The surface covered by the binder was mostly helical, a stretch of nonpolar side chains interspersed with charged ones. It belonged to a bacterial RelE/ParE family toxin from a type II toxin-antitoxin system, and the binder, a 64-residue miniprotein, lay against it with two helices. Every statement about binding here rests on a prediction, with structures and outcomes computed rather than measured.

Target sequence: MRRVFKTRTFTRSMKKAGLTDAALCAAVEEMHQGLVDADLGGDVVKKRVALPGQGKRGGARTIVATKMAGRWFFLYGFSKNERSNIDKDELRVLQEVARELLGFDDRQLAIALAAGEIVEICDGDDKA

Starting binder: MSEEIKEQMKKAEKMEKNLEKIREKVEKFPNSESKKDLKRMISMLLSIVKLMKLFIEEEEEEKQ

Each variant carried substitutions in the binder and was compared with the baseline, the best design up to that point.

The first variant had leucine in place of Met15, which touched target Phe104 and Gln108 from the first helix, and lysine in place of Ile48, which touched target Phe104 and Ala112 from the second. Predicted binding was weaker. Leu15 met target Glu100 and Phe104, while Lys48 kept the old partners and added target Glu117. Putting a charge among nonpolar groups may have been costly, though the two substitutions were not separated.

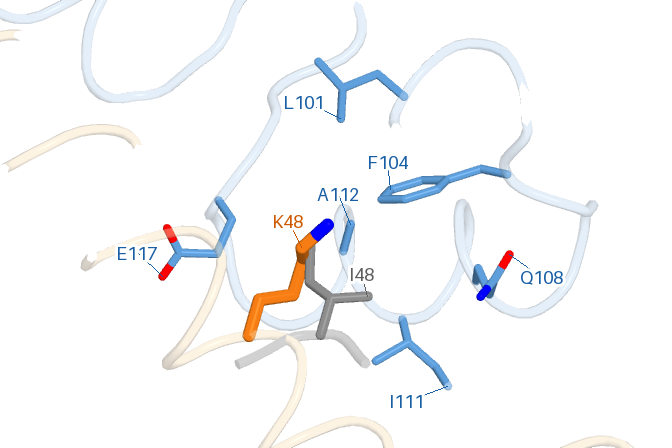
Lysine (orange) in place of Ile48 (gray), with target residues in blue, including Phe104, Ala112 and Glu117. In every panel, a dashed line is a polar contact in that particular model; some don't hold up in repeat predictions, and the text doesn't count them.

Aspartate went in place of Ser34, a second-helix residue hydrogen-bonded to target Glu90. This variant came out behind in the prediction. Asp34 formed a hydrogen bond to target Tyr76 and a salt bridge with target Arg83, but repulsion from the nearby Glu90 probably outweighed both.

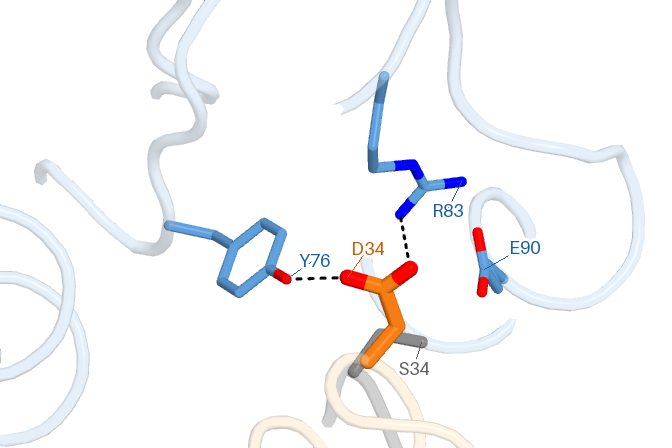
Aspartate in place of Ser34, near target Tyr76, Arg83 and Glu90.

Next came leucine in place of Ile48, the neighbor of target Phe104 and Ala112. The modelled interface improved, and this became the baseline. Leu48 kept both contacts and reached target Ile111, while binder Lys11 gained a salt bridge with target Asp105. Leucine branches farther from the backbone than isoleucine, which may have suited this nonpolar patch.

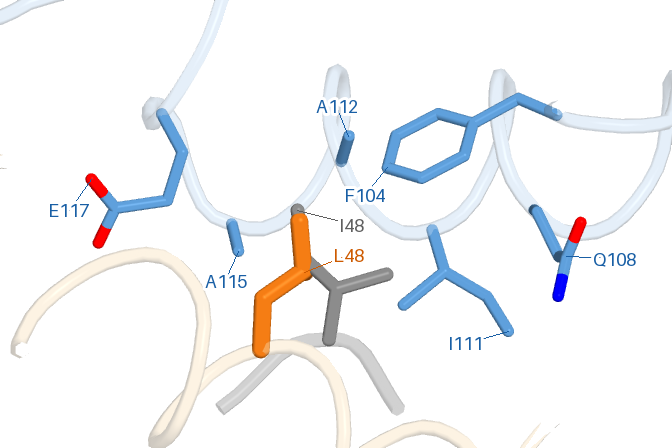
Leucine in place of Ile48, near target Phe104, Ile111 and Ala112.

Leucine in place of Phe29, a loop residue against target Asp89, Glu90 and Val93, was paired with lysine in place of Phe55, a second-helix residue against target Ile111. The pair was computed to be favorable and was carried forward. Leu29 retained only target Asp89, Lys55 still touched Ile111, and binder Asn18 and Lys25 settled against target Glu100 and Glu96, respectively. The contacts offered no clear explanation, and neither substitution could be credited alone.

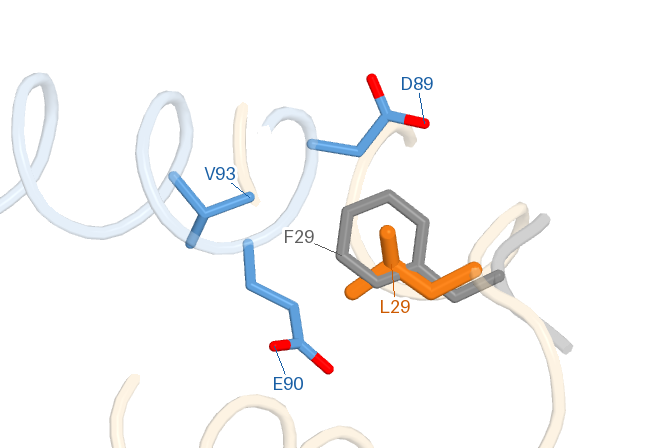
Leucine in place of Phe29, near target Asp89, Glu90 and Val93.

Alanine in place of Ser34 removed the hydroxyl that bonded to target Glu90. Predicted binding was about the same, so serine stayed. Ala34 only grazed target Tyr76, Arg83 and Glu90, suggesting that the hydrogen bond was dispensable and that aspartate had suffered for its charge.

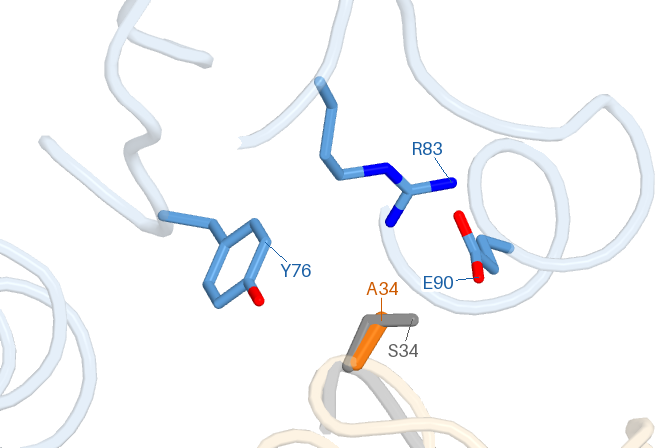
Alanine in place of Ser34, near target Tyr76, Arg83 and Glu90.

Alanine in place of Ser34 was then combined with leucine in place of Met41, which lay against target Thr9, Leu94 and Val97 from the middle of the second helix. The variant drew level with the baseline in the prediction. Ala34 again lacked the hydrogen bond, and Leu41 traded target Leu94 for Thr7, apparently an even exchange.

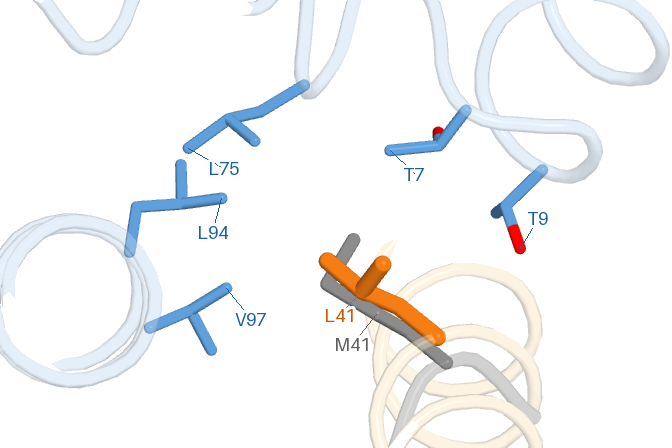
Leucine in place of Met41, near target Thr7, Thr9, Leu94 and Val97.

Another variant had asparagine in place of Ile42, which only brushed target Val97, and phenylalanine in place of Leu48, which contacted target Phe104, Ile111, Ala112 and Glu117. It was predicted to bind far worse. Asn42 had no lasting target contact, Phe48 exchanged target Glu117 for Gln108, and binder Met52 lost target Phe104 and Ile111. The ring may have crowded Met52, or the polar asparagine may have unsettled the binder's own packing.

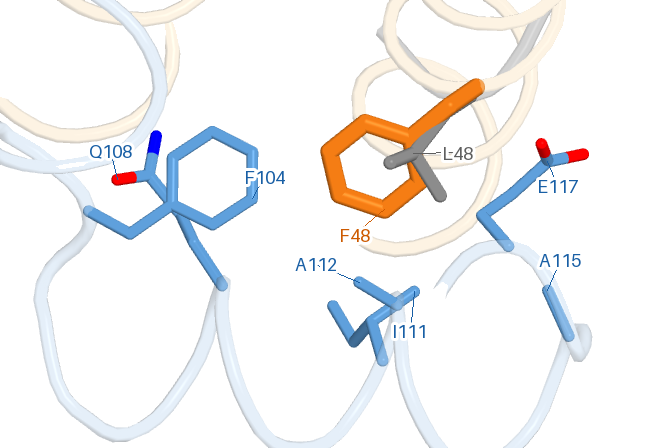
Phenylalanine in place of Leu48, near target Phe104, Gln108, Ile111 and Ala112.

Glycine was put in place of Asn18, which rested on target Glu100 and hydrogen-bonded to it. The modelled interface deteriorated. Gly18 scarcely reached the glutamate, and both the lost contact and glycine's tendency to loosen a helix were plausible causes.

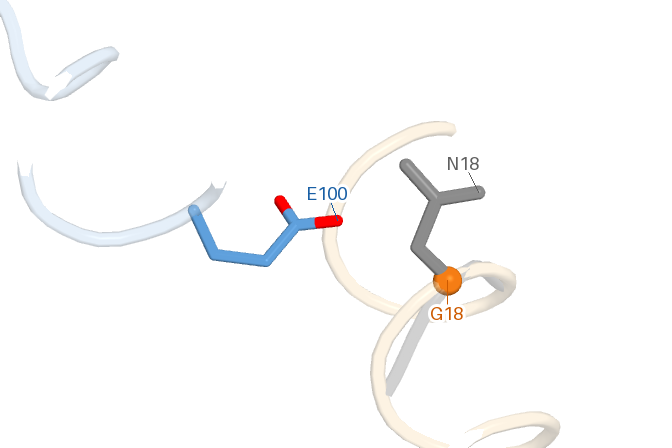
Glycine in place of Asn18, near target Glu100.

Isoleucine went in place of Asp37, a second-helix residue that leaned on target Tyr76 and shared a hydrogen bond with it. Predicted binding hardly moved. Ile37 still lay against the tyrosine without that bond, so nonpolar contact seemed sufficient there.

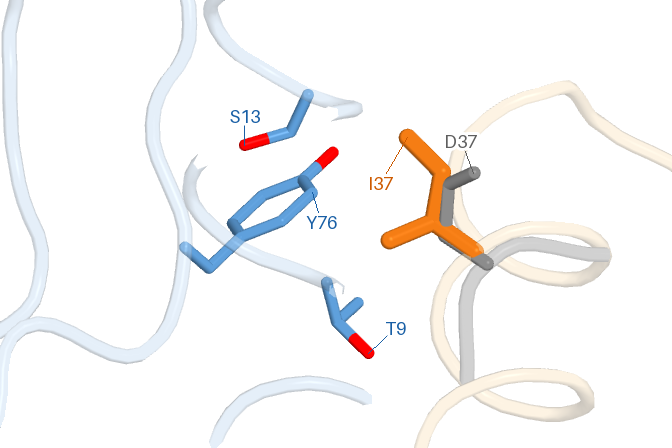
Isoleucine in place of Asp37, near target Thr9, Ser13 and Tyr76.

Valine in place of Ile22 and methionine in place of Lys25 changed two first-helix neighbors of target Glu96, with which the lysine formed a salt bridge. The pair was computed to be neutral. Both new residues touched target Val93 and Glu96, and Met25 also reached target Arg92, so added packing perhaps offset the lost charge pair.

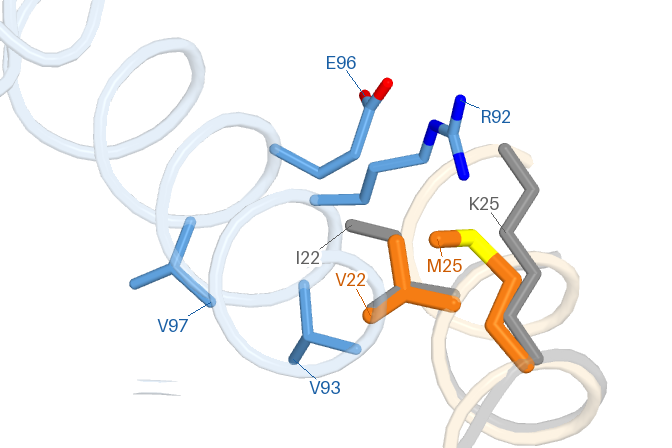
Methionine in place of Lys25 and valine in place of Ile22, near target Arg92, Val93 and Glu96.

Methionine in place of Leu29, which touched target Asp89, came with lysine in place of Ile42, at the fringe of target Val97. This variant came out far behind in the prediction. Met29 shifted to target Glu90, and Lys42 found no stable partner on the target. Both large setbacks thus involved a polar residue at binder position 42, hinting at a role in the fold, although each included another substitution.

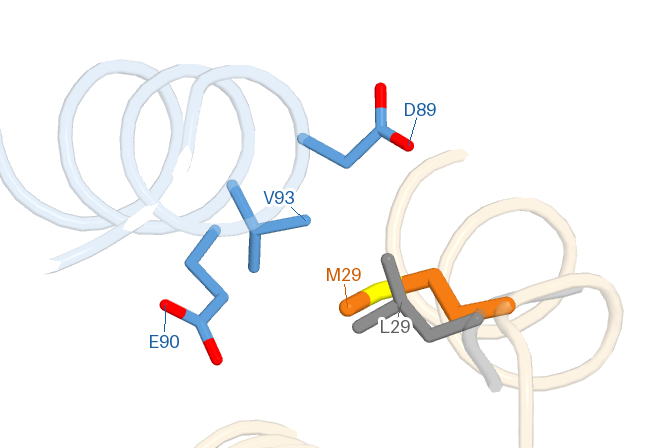
Methionine in place of Leu29, near target Asp89, Glu90 and Val93.

Glutamate in place of Arg40 reversed a positive charge on the second helix that sat against target Arg12. The variant was predicted to bind about as well as the baseline. Glu40 turned a like-charge pairing into a salt bridge, but surrounding water may have muted both interactions.

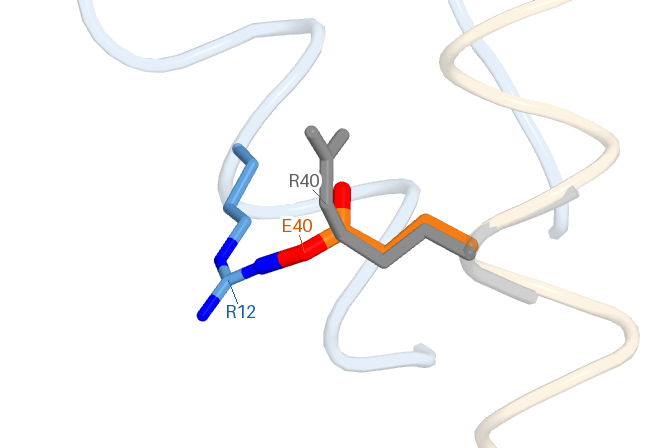
Glutamate in place of Arg40, near target Arg12.

Valine in place of Ile42 shortened the side chain that skimmed target Val97. The modelled interface was no better or worse. Val42 made the same marginal contact, and its tolerance fitted the idea that this position mainly needed to stay nonpolar.

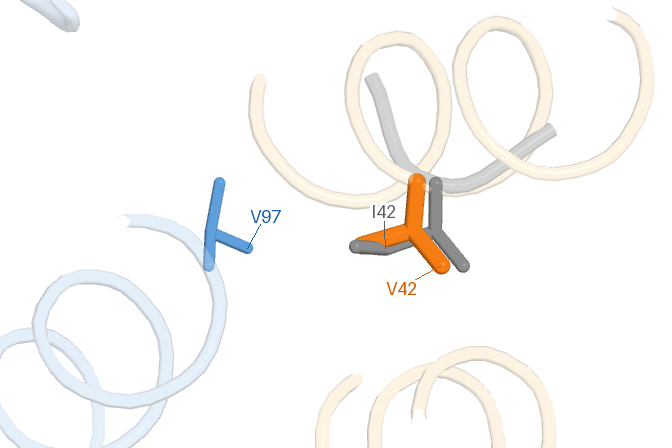
Valine in place of Ile42, near target Val97.

Aspartate went in place of Met44, which lay against target Arg8 and Glu117 from the second helix. Predicted binding was stronger, and this variant became the baseline. Asp44 formed a salt bridge with target Arg12, which probably outweighed its closeness to the negative Glu117. Shifts elsewhere may have contributed: binder Ser34 bonded to target Arg83 and binder Leu45 reached target Glu117, though binder Leu48 lost target Phe104.

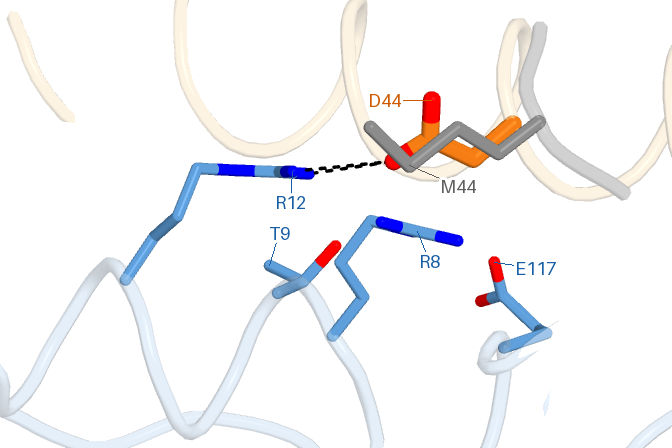
Aspartate in place of Met44, near target Arg8, Arg12 and Glu117.

Histidine in place of Gln8, which hydrogen-bonded to target Arg107 from the first helix, accompanied phenylalanine in place of Met15, by then against target Glu100 and Phe104. The prediction showed little difference. His8 touched the arginine without the hydrogen bond, and Phe15 kept methionine's partners, so similar packing probably sufficed.

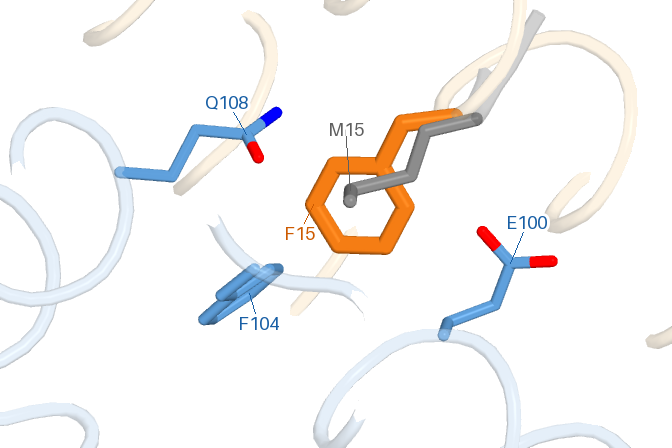
Phenylalanine in place of Met15, near target Glu100, Phe104 and Gln108.

Glutamate in place of Asp37 lengthened the acid bonded to target Tyr76. Predicted binding held steady. Glu37 preserved both the packing and the hydrogen bond, suggesting that there was room for the extra carbon.

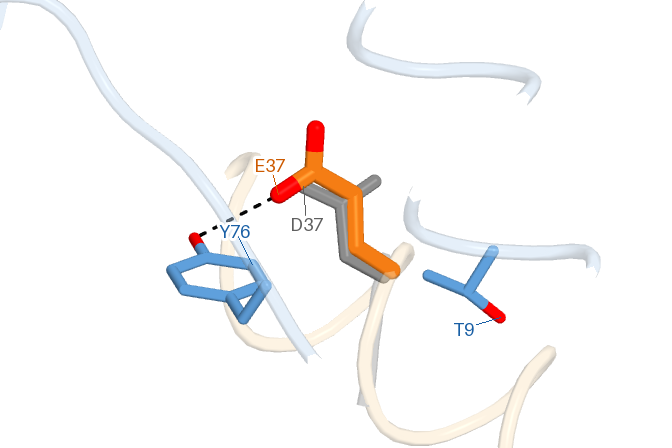
Glutamate in place of Asp37, near target Thr9 and Tyr76.

Glutamine in place of Arg40 removed the positive charge beside target Arg12. This was computed to be neutral. Gln40 made only glancing contact with target Thr9 and Arg12. With positive, negative and uncharged residues faring alike, this position seemed to matter little.

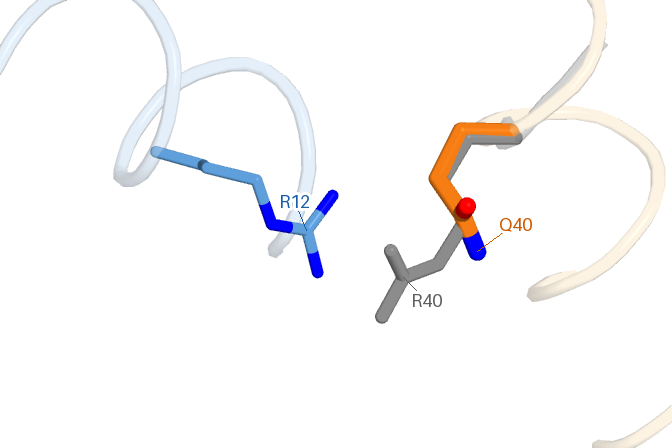
Glutamine in place of Arg40, near target Thr9 and Arg12.

Phenylalanine in place of Met15, against target Glu100 and Phe104, returned alongside threonine in place of Glu33, a second-helix residue with no consistent target contact. The variant came out even in the prediction. Phe15 kept the same partners, and Thr33 brushed target Tyr76, probably too lightly to matter.

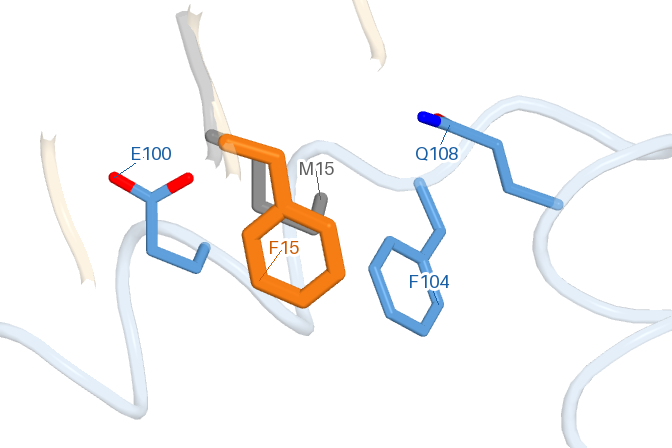
Phenylalanine in place of Met15, shown with target Glu100, Phe104 and Gln108.

Phenylalanine in place of Met15 was also tried alone at that site. Predicted binding was essentially unchanged. The ring touched target Glu100 and Phe104, and binder Leu48 regained Phe104, while binder Lys11 lost its packing against target Gln108 and its bond to the backbone of target Gly103. These shifts may have cancelled out.

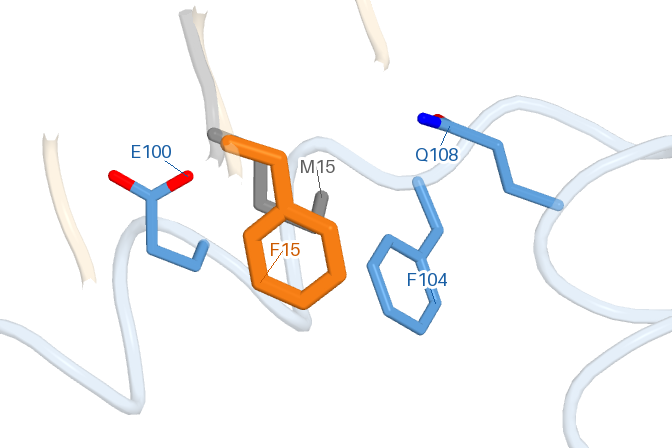
Phenylalanine in place of Met15, beside target Glu100, Phe104 and Gln108.

The best design overall had leucine in place of Phe29, aspartate in place of Met44, leucine in place of Ile48 and lysine in place of Phe55. It was predicted to bind far better than the starting design, and its interface was modelled with confidence.

Final binder: MSEEIKEQMKKAEKMEKNLEKIREKVEKLPNSESKKDLKRMISDLLSLVKLMKLKIEEEEEEKQ

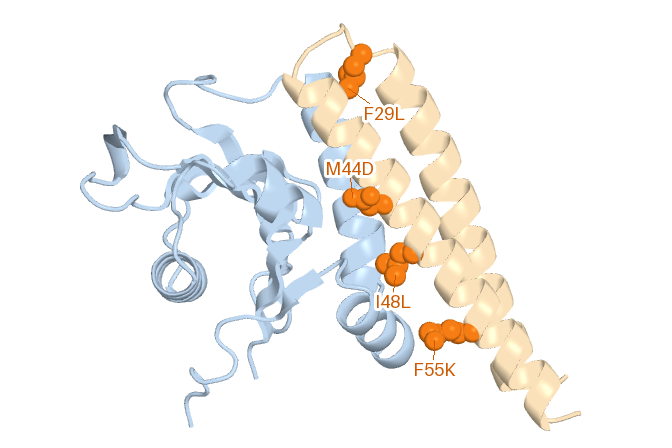
The final complex, with the target pale blue, the binder pale orange and side chains that differ from the start as orange spheres.

The predictions favored a nonpolar face on the binder's second helix, with Leu38, Met41 and Leu45 over target Val93, Leu94 and Val97, and Leu48, Leu51 and Met52 over target Phe104, Ile111 and Ala112. Leucine was preferred to isoleucine at binder position 48, and Leu29 and Lys55 were favored as a pair. Among polar contacts, the clearest preferences were for aspartate at 44, facing target Arg12, and for asparagine over glycine at 18, facing target Glu100. Binder positions 37 and 40 tolerated varied chemistry, while 15 and 41 each accepted another nonpolar side chain. The predictions argued against aspartate at 34, beside target Glu90, and, less certainly because these came in paired substitutions, against lysine or phenylalanine at 48 and polar or charged residues at 42.